# A helical minibinder against an isochorismatase-like protein

An arginine on a loop near the N terminus marked one end of the site on the target, an isochorismatase-like domain-containing protein from Gammaproteobacteria. The rest of the site comprised further loops, exposed strand residues and a short helical stretch. All structures and outcomes described here came from computational prediction, and none was measured.

Target sequence: MTLIDRHRTSVLFIDMQERLVPEVELGDLFASMCERLMAWLGDQQGGVVVTEHCVDKLGNTVFEVPKTATRLDKTAFSAIKQHSVQVVAPQRQVIVLGMESHVCVFQTVMDLLDAGKQVFVVSDLVASRDPIDKTVALARMQATGAVIVTIEMVLFEWVRNASDESFGSMLKLVKHLRQKKNANS

Starting binder, 66 residues: MSEIEEYIAETKQQLAQARQVLRDAQEKARRNGATPDDKRDIRNIKGGIANLERKLARLEAEYRRQ

A model of the two together, with the target as the first chain:
Amino acid sequence: MTLIDRHRTSVLFIDMQERLVPEVELGDLFASMCERLMAWLGDQQGGVVVTEHCVDKLGNTVFEVPKTATRLDKTAFSAIKQHSVQVVAPQRQVIVLGMESHVCVFQTVMDLLDAGKQVFVVSDLVASRDPIDKTVALARMQATGAVIVTIEMVLFEWVRNASDESFGSMLKLVKHLRQKKNANS
Amino acid sequence: MSEIEEYIAETKQQLAQARQVLRDAQEKARRNGATPDDKRDIRNIKGGIANLERKLARLEAEYRRQ
Repeated sequence: MTLIDRHRTSVLFIDMQERLVPEVELGDLFASMCERLMAWLGDQQGGVVVTEHCVDKLGNTVFEVPKTATRLDKTAFSAIKQHSVQVVAPQRQVIVLGMESHVCVFQTVMDLLDAGKQVFVVSDLVASRDPIDKTVALARMQATGAVIVTIEMVLFEWVRNASDESFGSMLKLVKHLRQKKNANS
Repeated sequence: MSEIEEYIAETKQQLAQARQVLRDAQEKARRNGATPDDKRDIRNIKGGIANLERKLARLEAEYRRQ
């Protein structure tokens, strides 16, 4: 209903590309955290989807994308204008992260909400060149019905019980991400 | 119905929808002469189906261990 259920969740990483990542403050940290999350999600149920916008102009995703992830290239800003929602996000819940918060992220989120999905936007894993664009985009997505979360909310909702077999690896990831954030603050 | 049985049923529905999307894309490609965009779309749809198939297999294995 409102919490993330890992068995009903599609995860969508948007446009973390060579010509975009360097344009945001602390882009390398942002990309590194997304890479670690993608690796931890691994061969998750339903898999992860990675989009790349206009690859000829913006380049590839800045880190190695695992073979288990589905790569979708696009020229539309919204991922589901050019690709079927059943391919991009088949599950009832959709976690969205990447860039830019106010362009491809924003338009994809709006279209997912129109498609009846419960959409979670990971506020500390979305980025725009100008911070005001991110702030305004998050506010508008939330007002339209998107659920704004942080990466730690995602991880602890994914693993709801300290006795879960994934808890140890999840906690290691949480500690690692906290260290990365602290080293760069 | 148990939670695992619900997840299995939901995943089967999602597979059915994705397989219909594939059939529609293949029909479009036949009408249009299989453009590069058509071929890319079909490849992406097949990738999504493969992901759902892996999910279903994992859920079914978990169910059998009950």

In the starting model, the binder's first helix ran past target Arg8, Arg92, Pro90 and Ser84, while its second lay along target Thr70, Leu72 and Asp73. Each variant was built on, and compared with, the parent sequence, meaning the best design at that point. Residues belong to the binder unless marked as the target's.

## Glutamate 10 to proline, asparagine 44 to phenylalanine, arginine 58 to lysine

These edits were predicted to destabilize the complex severely, and no reliable binding pose emerged. In the parent, Glu10 formed salt bridges with target Arg8 and Arg92, Asn44 rested on target Leu72, and Arg58 made only glancing contact. Proline removes the charge and disrupts helical hydrogen bonding, making it a plausible but unproven cause.

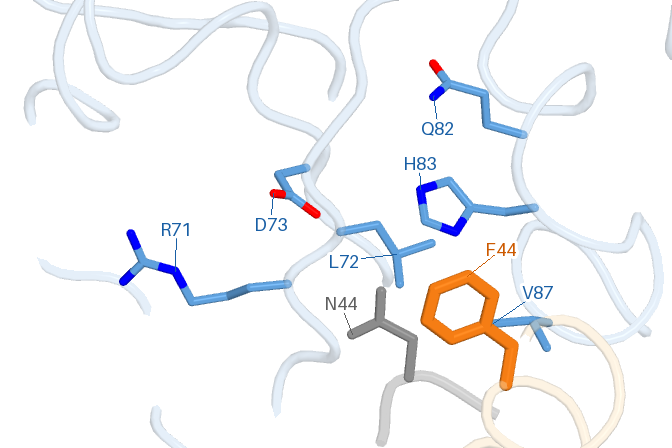
Asparagine 44 to phenylalanine near target Leu72, Asp73 and His83, with the old side chain gray, the new one orange and target residues blue. Here and below, any dashes link polar atoms that lie close in one sampled model; the text follows the consensus of the predictions, so the two can differ.

## Glutamine 14 to phenylalanine, aspartate 41 to serine, arginine 58 to asparagine

This variant was computed to be unfavorable. Phe14 still lay against target Pro90 and Gln91 but could not make glutamine's hydrogen bonds to them. Ser41 gave up a faint contact with target His83, Asn58 remained peripheral, and Lys55 lost its bond to the backbone of target His7. No single edit could be blamed.

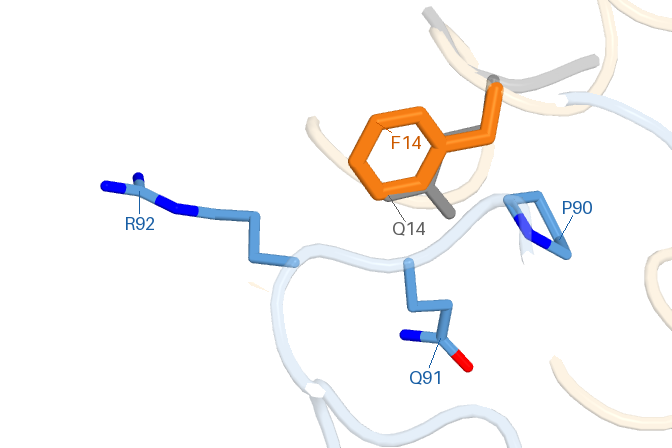
Glutamine 14 to phenylalanine beside target Pro90, Gln91 and Arg92.

## Asparagine 44 to lysine, leucine 52 to glycine

Strong destabilization was predicted, and the binder could not be placed with confidence. Asn44 had contacted target Leu72, and Leu52 had covered target Pro90. Glycine offers no side chain for packing and favors helices poorly, which may have mattered alongside the new charge at 44.

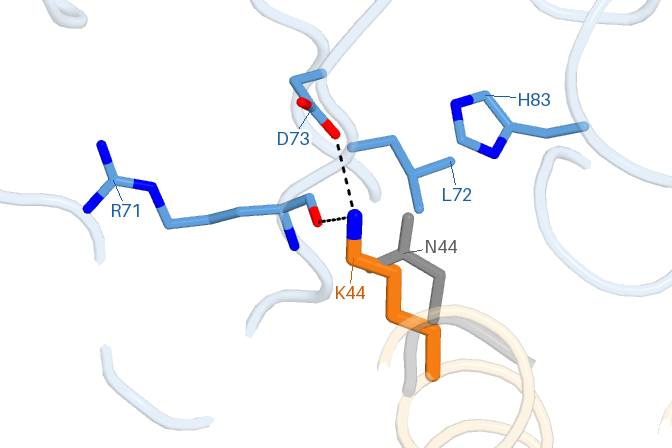
Asparagine 44 to lysine near target Arg71, Leu72 and Asp73.

## Asparagine 44 to histidine

This edit left predicted stability essentially unchanged. His44 kept the contact with target Leu72 and added hydrogen bonds to target Asp73 and the backbone of target Arg71. Such bonds may only repay the cost of displacing water, and the edit was not retained.

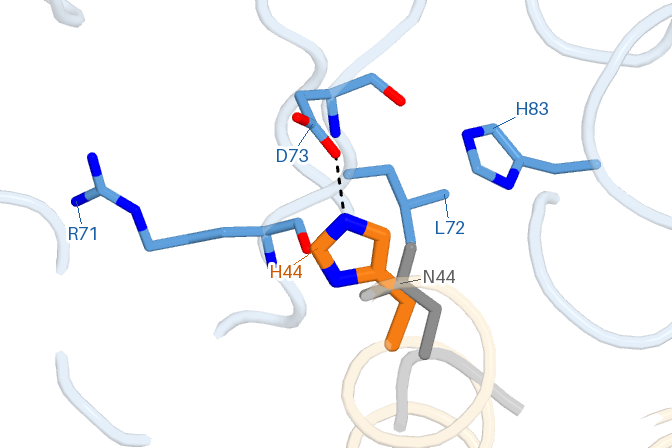
Asparagine 44 to histidine beside target Arg71, Leu72 and Asp73.

## Valine 21 to phenylalanine, asparagine 51 to histidine, arginine 54 to methionine

Together, these edits were predicted to destabilize the complex. Phe21 reached target Gln86 as well as Ser84, but His51 traded a hydrogen bond with target Thr70 for one with the backbone of target Thr68, which Met54 could no longer bond. Glu10 also lost its salt bridge to target Arg92, so the polar losses may have outweighed the extra packing.

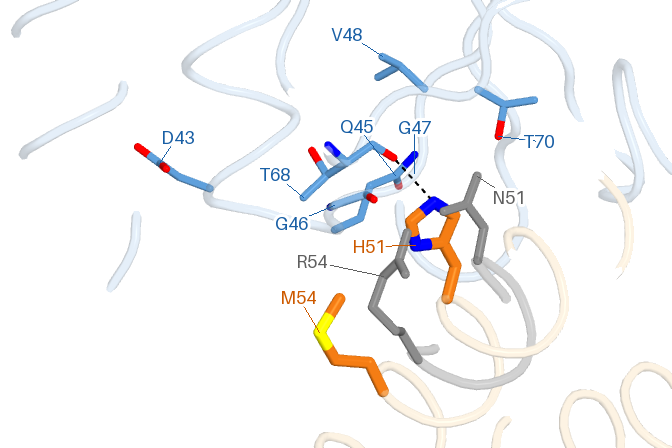
Asparagine 51 to histidine and arginine 54 to methionine near target Gly47, Thr68 and Thr70.

## Aspartate 24 to asparagine, asparagine 32 to aspartate, proline 36 to glutamate

The computed effect was neutral, and the parent sequence stood. None of these positions held a persistent contact with the target before or after editing, which probably explained the tolerance.

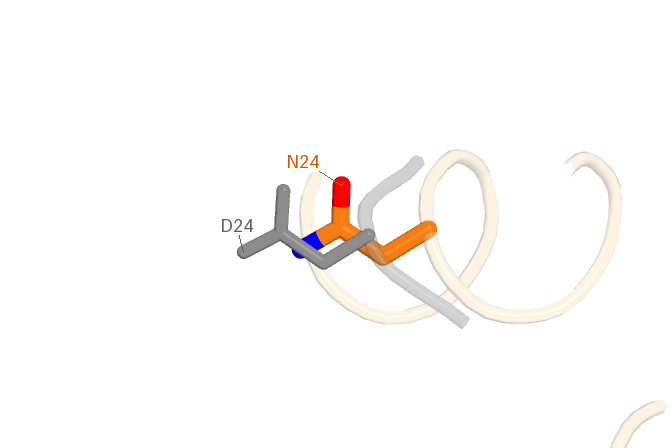
Aspartate 24 to asparagine, with no target residue close enough to be drawn.

## Glutamate 6 to serine, tyrosine 7 to histidine

This pair was computed to be highly unfavorable, yielding no trustworthy pose. Glu6 had formed a salt bridge with target Arg8, while Tyr7 had hydrogen-bonded to target Asp5 and lain against target His7 and Arg8. Losing the charge and shrinking the ring together probably loosened this end of the interface.

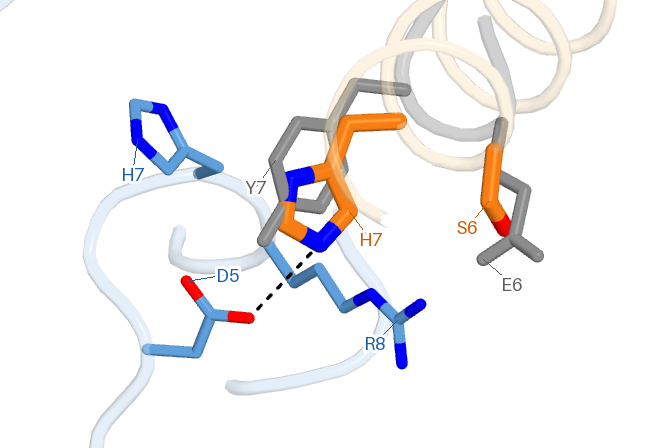
Glutamate 6 to serine and tyrosine 7 to histidine beside target Asp5, His7 and Arg8.

## Tyrosine 7 to leucine, glycine 47 to threonine, arginine 58 to tyrosine

Predicted stability hardly moved, and the edits were set aside. Leu7 lost the bond to target Asp5 but still packed against target His7 and Arg8. Thr47 met target Thr68, Tyr58 met target Gln45, and Glu3 paired with target Arg8, while Ile45 and Leu52 lost packing. Gains and losses apparently balanced.

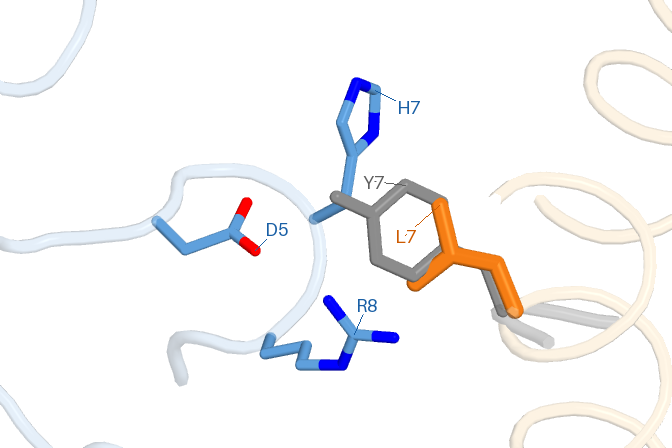
Tyrosine 7 to leucine beside target Asp5, His7 and Arg8.

## Arginine 58 to alanine

This edit was predicted to stabilize the complex and entered the parent sequence. Arginine had only grazed target Gln44 and Gln45, whereas alanine packed against the latter. Lys55 shifted its hydrogen bond from the backbone of target His7 to that of target Thr9. A small, helix-favoring residue may have let this end of the helix settle more closely.

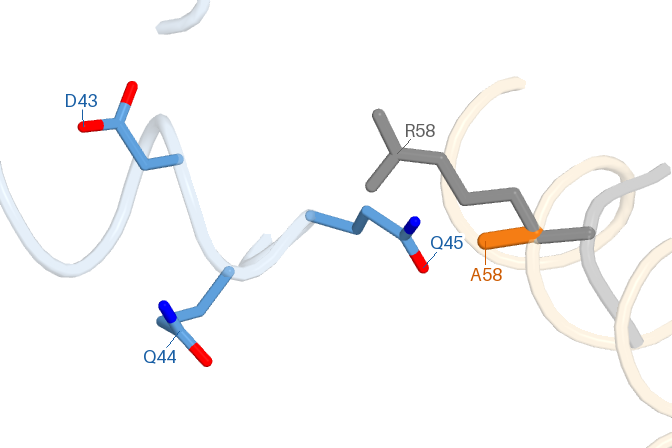
Arginine 58 to alanine near target Asp43, Gln44 and Gln45.

## Alanine 34 to asparagine, asparagine 44 to histidine, asparagine 51 to glutamine

The combination was computed to be favorable, and all three edits were carried forward. The longer Gln51 kept hydrogen bonds to target Thr70 and the backbone of target Val48, added one to the backbone of target Gly47, and packed against target Val48, Thr68 and Ala69. His44 bonded to the backbone of target Arg71, while Asn34 stayed clear of the target. Since His44 alone had been neutral, Gln51 was the likeliest contributor, although it was not tested separately.

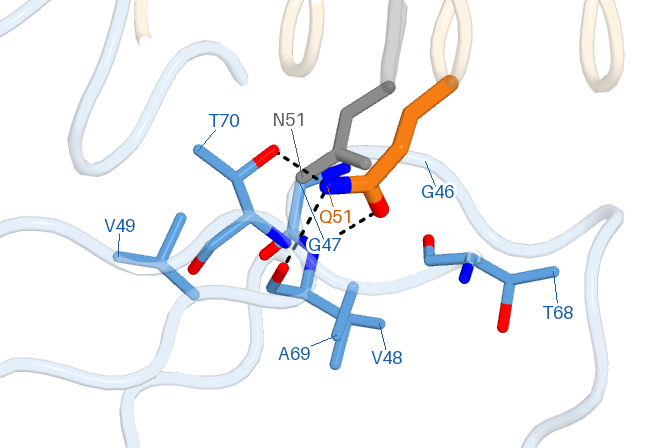
Asparagine 51 to glutamine among target Gly47, Val48, Thr68, Ala69 and Thr70.

## Glutamine 13 to glutamate, glutamine 14 to glutamate

Stabilization was predicted for this pair, which joined the parent sequence. Position 13 remained out of contact, and Glu14 lay against target Pro90 and Gln91 as glutamine had. Elsewhere, His44 gained a bond to target Asp73. Added negative charge near target Arg92 may have helped, although neither glutamate formed a salt bridge.

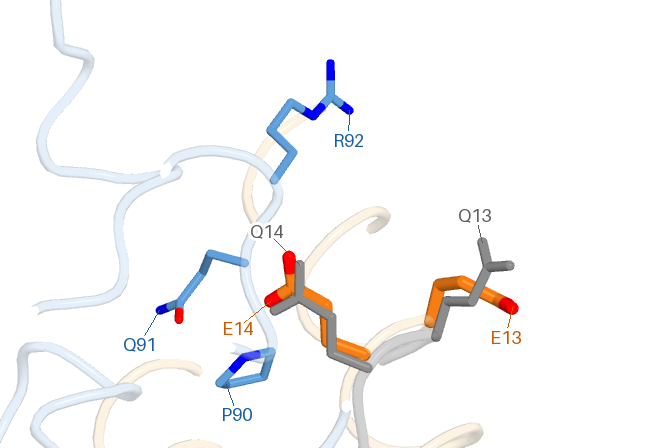
Glutamines 13 and 14 to glutamate near target Pro90, Gln91 and Arg92.

## Glutamate 10 to glutamine, arginine 54 to methionine

These edits were predicted to destabilize the complex markedly. Gln10 made a hydrogen bond to target Arg8 in place of the salt bridges with target Arg8 and Arg92. Met54 left the interface, abandoning arginine's bonds to the backbones of target Asp43 and Thr68. Either loss could have been responsible.

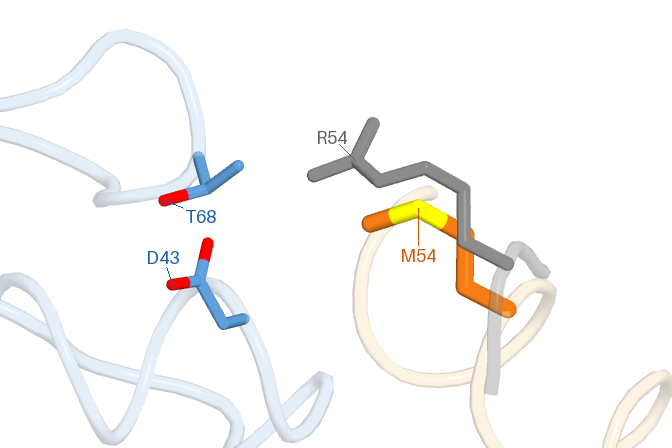
Arginine 54 to methionine near target Asp43 and Thr68.

## Glutamate 14 to glutamine, histidine 44 to asparagine

Restoring these two starting residues was computed to be strongly unfavorable. Gln14 packed much as glutamate had, but without the charge. Asn44 kept contact with target Leu72 while losing the bonds to target Arg71 and Asp73, and Gly48 lost its backbone bond to target Thr70.

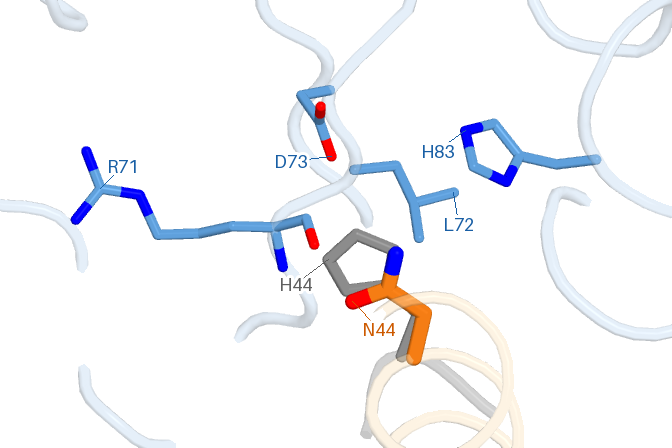
Histidine 44 to asparagine beside target Arg71, Leu72 and Asp73.

## Glutamate 14 to aspartate, asparagine 32 to aspartate, histidine 44 to asparagine

No appreciable change in stability was predicted, and the parent sequence was kept. Asn44 shed the same bonds as before, Asp14 only brushed target Pro90 and Gln91, and Asp32 made no lasting contact. The contrast with the preceding variant suggested that negative charge at 14 mattered more than histidine at 44, though a contribution from Asp32 could not be excluded.

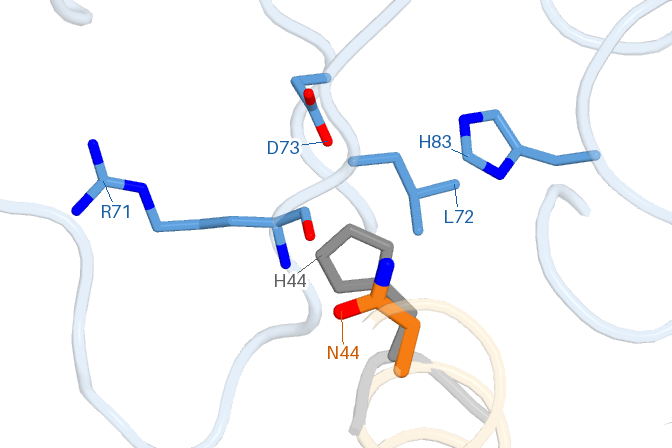
Histidine 44 to asparagine near target Arg71, Leu72, Asp73 and His83.

## Glutamine 17 to histidine, valine 21 to leucine, glycine 48 to histidine

This variant was predicted to be strongly destabilizing and gave no dependable pose. Gln17 had skimmed target Gln86, Val21 had rested on target Ser84 and Gln86, and Gly48 had approached closely enough to bond target Thr70 through its backbone. A histidine ring at 48 may simply have lacked room.

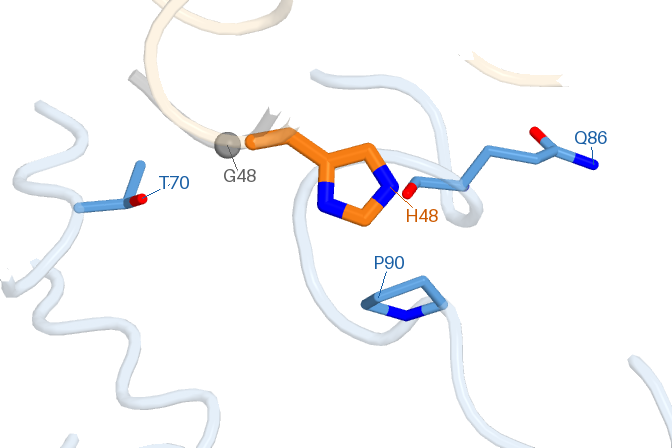
Glycine 48 to histidine near target Thr70, Gln86 and Pro90.

## Glutamate 14 to isoleucine, leucine 59 to glutamine

The computed outcome was sharply unfavorable. Ile14 preserved packing against target Pro90 and Gln91, and position 59 stayed marginal to target His7, but Val21 lost target Ser84 and Gly48 lost its bond to target Thr70. The result again fitted a preference for an acid at 14, although Gln59 might also have weakened the binder's own packing.

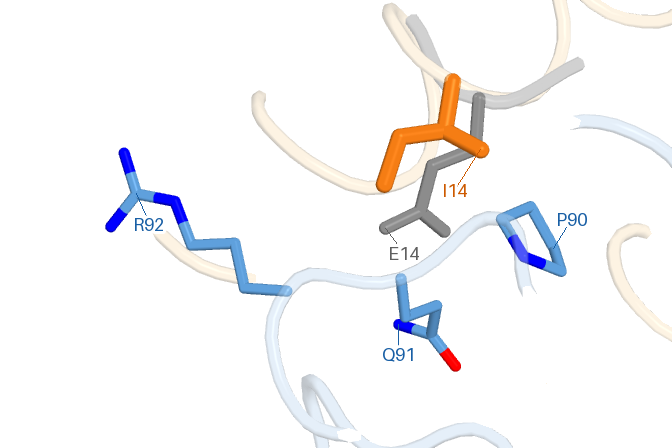
Glutamate 14 to isoleucine beside target Pro90, Gln91 and Arg92.

## Glutamate 6 to glutamine, glutamate 10 to leucine

A large destabilization of the complex was predicted. Gln6 disengaged from target Arg8, and Leu10 merely packed against it, so the salt bridges to target Arg8 and Arg92 disappeared. Nonpolar contact was apparently a poor substitute for charge pairing here.

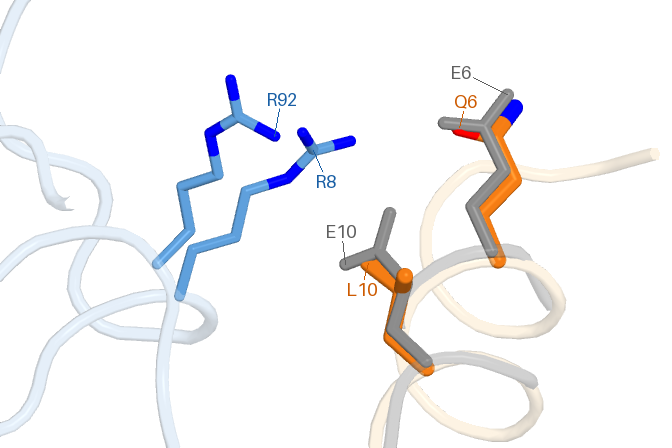
Glutamate 6 to glutamine and glutamate 10 to leucine near target Arg8 and Arg92.

## Valine 21 to alanine

On its own, this edit was computed to be highly unfavorable. Valine had packed against target Ser84 and Gln86, whereas alanine scarcely reached the serine. Its two missing methyl groups probably left this part of the interface underfilled.

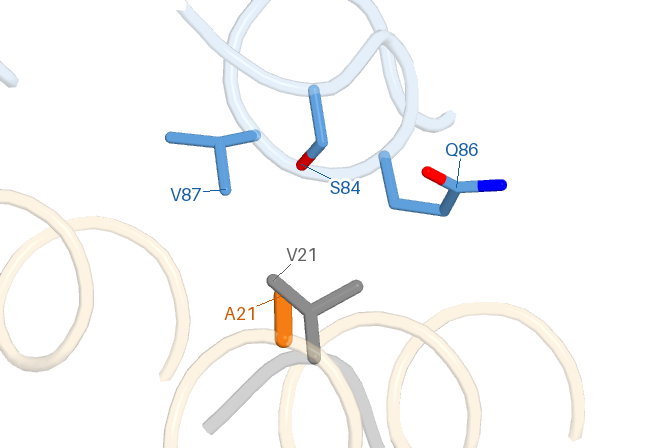
Valine 21 to alanine near target Ser84, Gln86 and Val87.

## The final design and the preferences of the site

The best design carried glutamines 13 and 14 to glutamate, alanine 34 to asparagine, asparagine 44 to histidine, asparagine 51 to glutamine and arginine 58 to alanine. Its interface was modelled with confidence, and the complex was predicted to be far more stable than the starting one.

Final binder: MSEIEEYIAETKEELAQARQVLRDAQEKARRNGNTPDDKRDIRHIKGGIAQLERKLAALEAEYRRQ

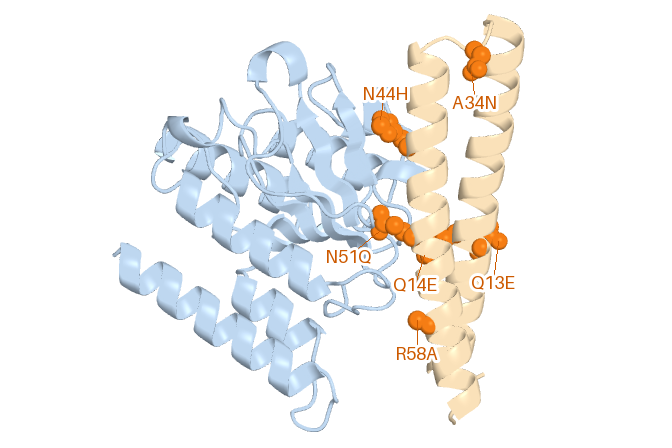
The whole final complex, with the target pale blue, the binder pale orange and side chains that differ from the start as orange spheres.

On the first helix, the predictions favored glutamates at 6 and 10 facing target Arg8 and Arg92, a large side chain such as tyrosine or leucine at 7, an acid at 14, and valine at 21 against target Ser84 and Gln86. On the second, they favored glycine at 48 and glutamine at 51 beside target Thr70, leucine at 52 over target Pro90, arginine at 54 to bond the target backbone, and alanine at 58. Arg40, Ile45 and Lys55 also made contacts but were never edited, and position 44 accepted histidine or asparagine.

The predictions disfavored neutralizing the acids at 6, 10 and 14, shrinking Val21 or Leu52, placing a ring at 48, and replacing Arg54 with methionine. Of the position-specific preferences, only alanine over arginine at 58 and valine over alanine at 21 came from single edits, and the rest were inferred from combinations.